# A minibinder for a DUF2946 domain-containing protein

An arginine stands out from a helix in the middle of this binding site, with tyrosines and small residues on one side and a valine and acidic residues on the other. The target is a DUF2946 domain-containing protein from Alphaproteobacteria, possibly a single domain of it. All structures and binding effects here, however plausible, are computed rather than measured.

Target sequence: MLLAVIAVAAAVWFWQPLRAYALTGASYGARVACSCRYVEGRPLGSCRDDFEPGMGLVHLSEDDQARSVTATFPLLSRQTAVFREGEGCVLERWEN

Starting binder: QPSLPSIIIRTQRVIRRTTREYPNPRVPTLLRELQIAIVQALEIAEVARRGGGPGERLAERFPVRLLQINLRIYRRRIREARQ

In silico complex, binder last:
């Protein structure tokens, strides 16, 4: 029981900065990839070329009907940016 | 290396200059989209700041890079629309 309490405390301590990085990175990734795909008109695969180093774990997916791009840090964060004419690429509300 | 305030100021300067010189109706739409990109970069910077710790330092570059990329994209699109 004591070891489990210590493990939970450690996980909580390190989880906050990890989630903050993942949220910020996923938001950045979704927003940049959406602009690259729907404003500049490049294929999503080539849009990764604009990313900062350290974005290797981010998975990108697109939904052409919604004109949206979703960036996922597995198990940590998922953010979606949707292209709307007149607004550009706009991040949807955070769901994690 | 640009800071977030410097890239925001540069982007706002581009918007102001272009607003005065737009005969093409698509240009105002592109400028509004660029203004919204500034707002979203600030939102991302605020989230990074609230997270704190090592993650904040690693994530500080994201809003700067976001604006750099969007400024490049939108300047190209504005140039194409003006021609």

The 83-residue binder meets the target with its second and third helices. Each step is compared with the parent sequence, the best design up to that point.

## Step 1: alanine 48 to isoleucine

Taken alone, alanine 48 to isoleucine is predicted to bind far less tightly than the parent sequence. On the binder's second helix, Ala48 rests against target Thr24. Isoleucine touches target Ala20 instead, the pose shifts, and binder Glu33 loses its hold on target Gly86 and Glu87. The branched side chain probably needs more room than this spot offers.

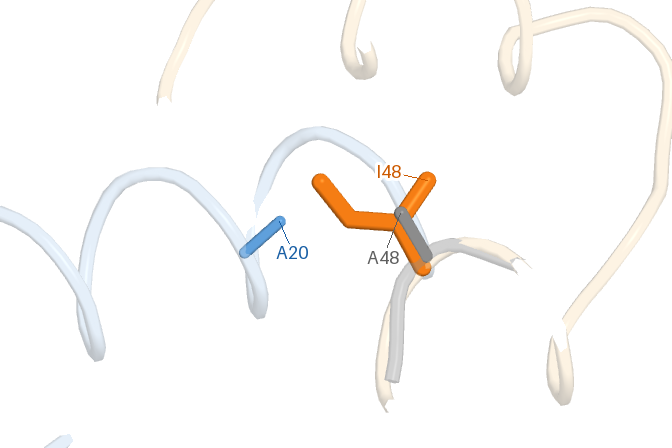
Alanine 48 to isoleucine near target Ala20, with the old binder laid onto the new pose, the old side chain gray, the new one orange and target residues blue. The close-ups each come from a single predicted structure, whose polar contacts are dashed; a bond that most other predictions lack is treated as absent in the text.

## Step 2: glycine 51 to methionine

In the prediction, glycine 51 to methionine is a non-event for binding. Further along the second helix, Gly51 only grazes target Pro17 and Ala20. Methionine settles against Ala20, but binder Val47 leaves target Leu23, so the changes may cancel. The parent sequence stays.

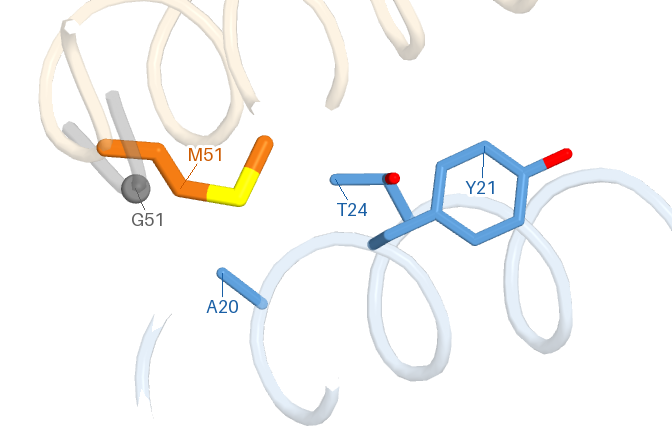
Glycine 51 to methionine, with target Ala20, Tyr21 and Thr24.

## Step 3: glycine 55 to valine, isoleucine 69 to lysine

The binder with glycine 55 to valine and isoleucine 69 to lysine is expected to bind more avidly than the parent sequence. Both lie on the third helix. Gly55 hardly reaches target Tyr21, whereas valine lays a nonpolar surface against Ala20 and Tyr21. Lys69 keeps isoleucine's contacts with target Val32 and Asp50 and adds a salt bridge to Asp50, which binder Arg72 gives up. Either substitution could account for the gain, and both are carried forward.

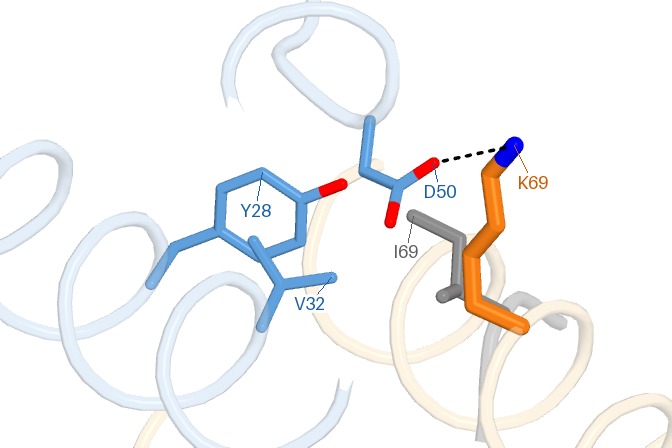
Isoleucine 69 to lysine, with target Tyr28, Val32 and Asp50.

## Step 4: arginine 32 to valine, isoleucine 36 to tyrosine

With arginine 32 to valine and isoleucine 36 to tyrosine, modelled binding decreases. Binder Arg32, on the second helix, hydrogen-bonds to the backbone of target Gly86; valine cannot do so and only brushes it. Tyr36 lies against target Glu87 as isoleucine does. The missing bond is a plausible cause, though the tyrosine may share the blame.

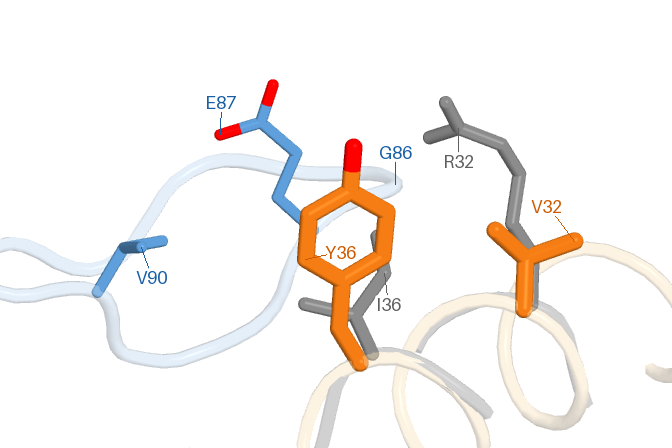
Arginine 32 to valine and isoleucine 36 to tyrosine, with target Gly86, Glu87 and Val90.

## Step 5: glutamate 43 to lysine

On its own, glutamate 43 to lysine is predicted to bind about as tightly as the parent sequence. Either side chain leans from the second helix onto target Trp94, suggesting that charge matters little here. Glutamate is retained.

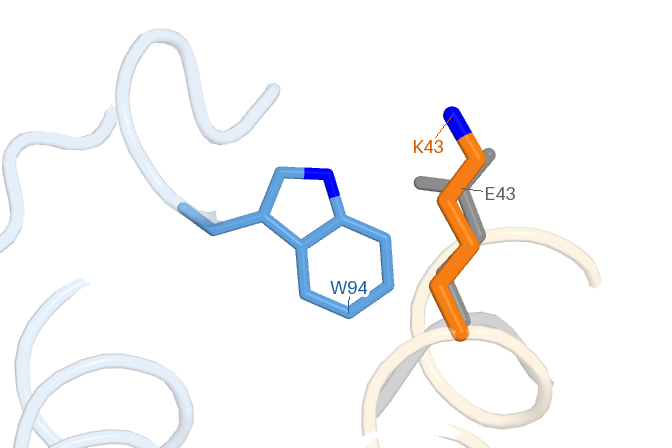
Glutamate 43 to lysine, with target Trp94.

## Step 6: glutamate 43 to isoleucine, arginine 65 to histidine

Glutamate 43 to isoleucine with arginine 65 to histidine is a large predicted loss for binding. The variant has no reliable pose, so its contacts are unknown. In the parent sequence, Glu43 touches target Trp94, while Arg65 on the third helix lies against target Tyr28 and forms a salt bridge with Glu52. Shorter, mostly uncharged histidine would struggle to keep that bridge, but its effect cannot be separated from the isoleucine's.

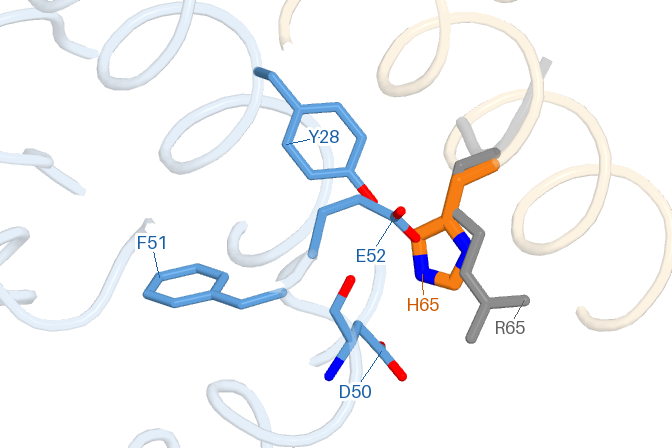
Arginine 65 to histidine laid onto the earlier design's pose, with target Tyr28, Asp50, Phe51 and Glu52.

## Step 7: leucine 66 to aspartate

The binder with leucine 66 to aspartate should, by the calculation, bind more avidly than the parent sequence. Leu66, midway along the third helix, touches target Tyr28, Arg31 and Val32. Aspartate keeps only Arg31 but forms a salt bridge with it, and binder Ala59 comes to rest on target Tyr21 and Thr24. Pairing the arginine's charge appears to be worth more than the nonpolar contact surrendered. Asp66 joins the parent sequence.

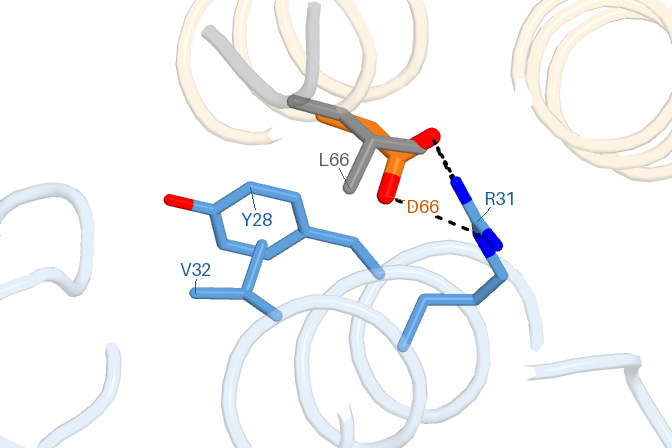
Leucine 66 to aspartate, with target Tyr28, Arg31 and Val32.

## Step 8: glycine 51 to valine, arginine 77 to leucine

Once glycine 51 to valine and arginine 77 to leucine are introduced, binding is expected to decrease. Val51 reaches target Ala20 and Tyr21, but binder Val55 loses target Pro17 and Ala20, as though the valines compete for space. Late in the third helix, leucine replaces Arg77's hydrogen bond to the backbone of target Val39 with a nonpolar contact. Either change could be responsible.

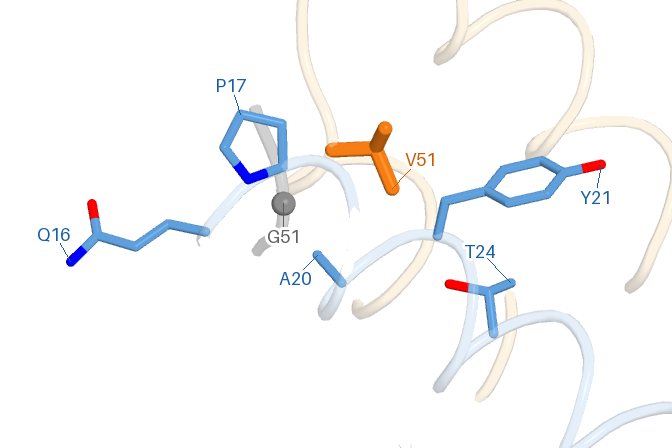
Glycine 51 to valine, with target Pro17, Ala20, Tyr21 and Thr24.

## Step 9: glutamine 40 to tryptophan

Taken alone, glutamine 40 to tryptophan is predicted to bind far less tightly, and no dependable pose emerges. From the second helix, Gln40 fits against target Arg31 and Val90 and hydrogen-bonds to the backbone of Leu91. A large, rigid ring probably cannot fit that space and preserve the bond.

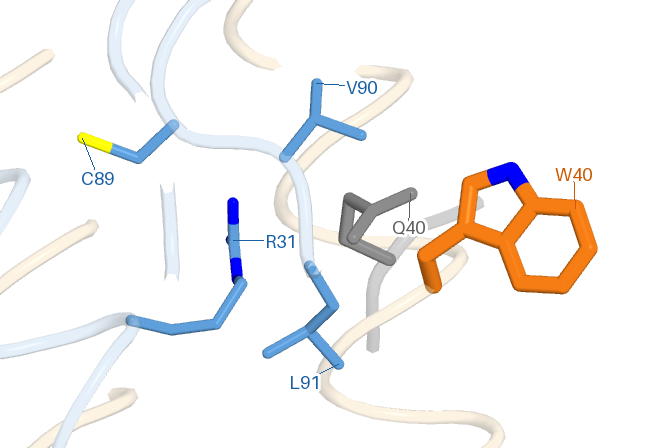
Glutamine 40 to tryptophan laid onto the earlier design's pose, with target Arg31, Cys89, Val90 and Leu91.

## Step 10: alanine 37 to valine, isoleucine 73 to leucine

In the model, alanine 37 to valine with isoleucine 73 to leucine is a heavy loss for binding. Binder position 37, on the second helix, skims target Arg31 with either residue. Leu73, on the third, meets target Ser35, Val39 and Glu40 just as isoleucine does. The contacts do not explain the result.

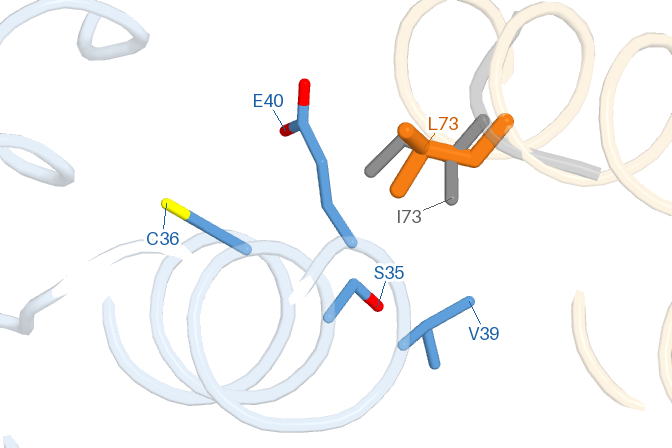
Isoleucine 73 to leucine, with target Ser35, Cys36, Val39 and Glu40.

## Step 11: alanine 37 to asparagine, glutamate 43 to valine

The binder with alanine 37 to asparagine and glutamate 43 to valine is expected to bind far less avidly, and its placement is uncertain. In the current parent sequence, Ala37 sits just within reach of target Arg31 and Glu43 has no lasting target contact. Both enlargements of position 37 accompany large losses, hinting at limited room, but neither is tested alone.

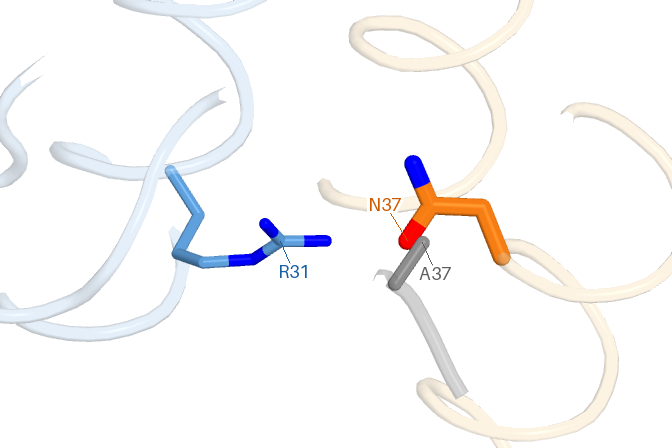
Alanine 37 to asparagine laid onto the earlier design's pose, with target Arg31.

## Step 12: alanine 59 to proline

With alanine 59 to proline, predicted binding falls sharply. Ala59 nestles against target Tyr21 and Thr24, whereas proline makes no stable contact, and binder Leu58 and Arg61 also let go of Tyr21. Proline lacks the backbone hydrogen that helices use for bonding, so it likely distorts this part of the third helix.

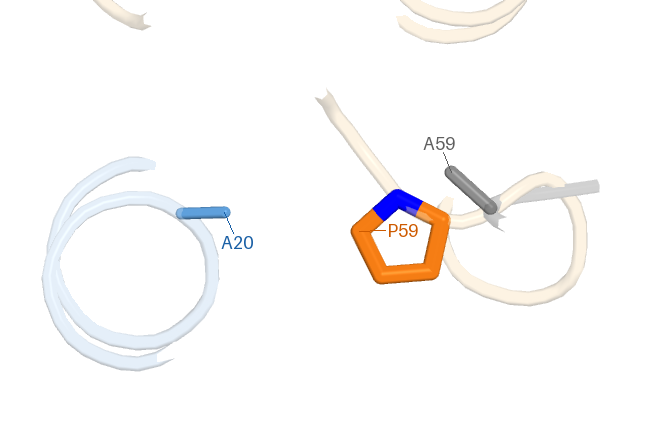
Alanine 59 to proline near target Ala20, with the old binder laid onto the new pose.

## Step 13: alanine 59 to serine, aspartate 66 to glutamine

Together, alanine 59 to serine and aspartate 66 to glutamine are predicted to bind far less tightly than the parent sequence. Serine keeps alanine's contacts, though binder Arg61 loses its hydrogen bond to target Tyr21. Neutral Gln66 touches target Tyr28, Arg31 and Val32 but cannot form the salt bridge. Losing that charge probably contributes, and the polar serine may too.

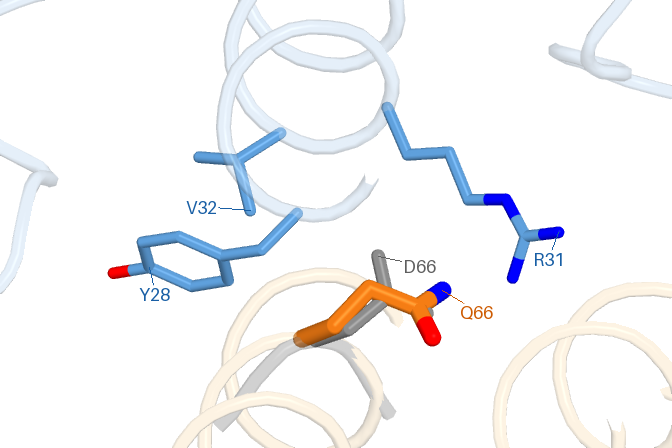
Aspartate 66 to glutamine, with target Tyr28, Arg31 and Val32.

## Step 14: threonine 29 to isoleucine, aspartate 66 to leucine

Threonine 29 to isoleucine with aspartate 66 to leucine is a computed loss for binding. Binder position 29, on the second helix, stays at the fringe of target Glu85 and Gly86. Leu66 regains target Tyr28 and Val32 but forfeits the bridge to Arg31. This mirrors step 7, making position 66 the likelier cause.

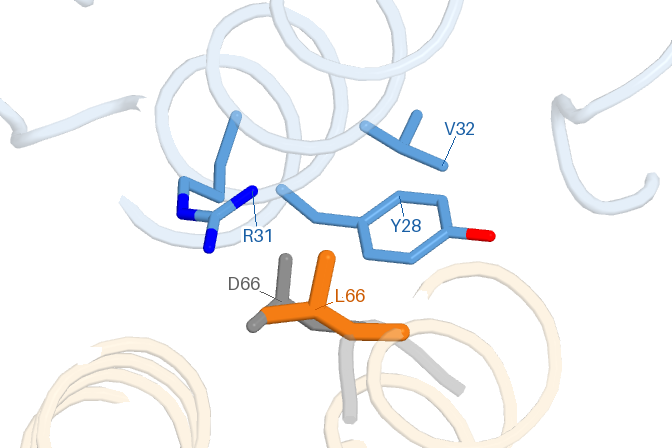
Aspartate 66 to leucine, with target Tyr28, Arg31 and Val32.

## Step 15: glutamate 33 to threonine, arginine 65 to phenylalanine

The binder with glutamate 33 to threonine and arginine 65 to phenylalanine is expected to bind much less avidly. Thr33 still touches target Glu87 and Gly88 and removes a negative charge near Glu85, but it lacks glutamate's hydrogen bond to the Gly86 backbone. Phe65 touches target Glu52 without a salt bridge and no longer meets Tyr28. Each helix loses a polar link, and either loss may matter.

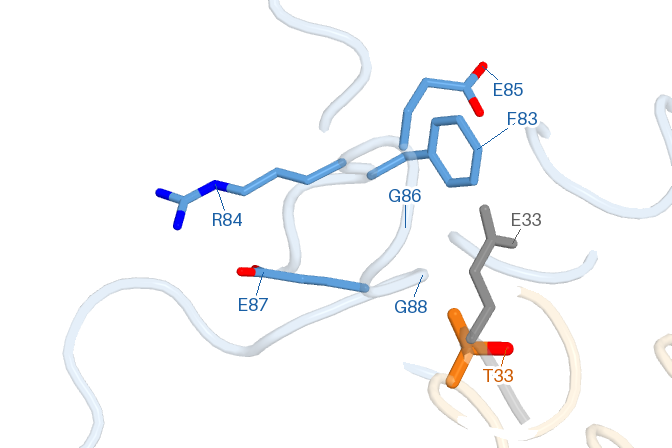
Glutamate 33 to threonine, with target residues Phe83 through Gly88.

## Step 16: isoleucine 36 to lysine, tyrosine 74 to threonine

Once isoleucine 36 to lysine and tyrosine 74 to threonine are introduced, binding is expected to drop steeply, and no pose is trustworthy. In the parent sequence, Ile36 rests on target Glu87 and Tyr74, on the third helix, on target Val39. A charged lysine and a small threonine may both replace that packing poorly, but their effects cannot be told apart.

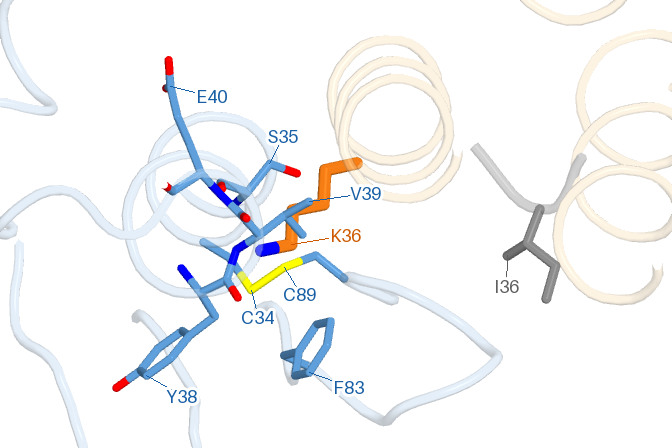
Isoleucine 36 to lysine laid onto the earlier design's pose, with target residues including Tyr38, Val39, Phe83 and Cys89.

## The best design

The best design comes from step 7 and carries glycine 55 to valine, leucine 66 to aspartate and isoleucine 69 to lysine. It is predicted to bind far better than the starting binder, with a confidently modelled interface.

Final binder: QPSLPSIIIRTQRVIRRTTREYPNPRVPTLLRELQIAIVQALEIAEVARRGGGPVERLAERFPVRDLQKNLRIYRRRIREARQ

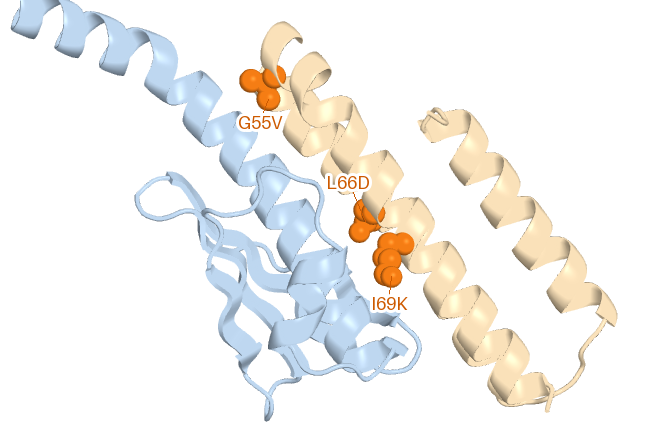
The final complex, with the target pale blue, the binder pale orange and side chains that differ from the start as orange spheres.

## What the target wants from a binder

The predictions favor matching the target's charges along the binder's third helix. The clearest case is aspartate at 66 facing target Arg31. Lysine at 69 pairs with target Asp50 and arginines at 61 and 65 with target Glu52, though none of these is tested alone.

Nonpolar packing surrounds those pairs. Binder Val55, Leu58, Ala59 and Phe62 cover the patch around target Tyr21, while Ile73 and Tyr74 cover target Val39. The best design also hydrogen-bonds to the target's backbone, from Glu33 to Gly86, Gln40 to Leu91 and Arg77 to Val39.

In the binder, the predictions argue against bulk at 40 and 48, and possibly 37, against proline at 59, and against a neutral residue at 66. Lysine at 43 and methionine at 51 appear tolerated but bring no predicted gain.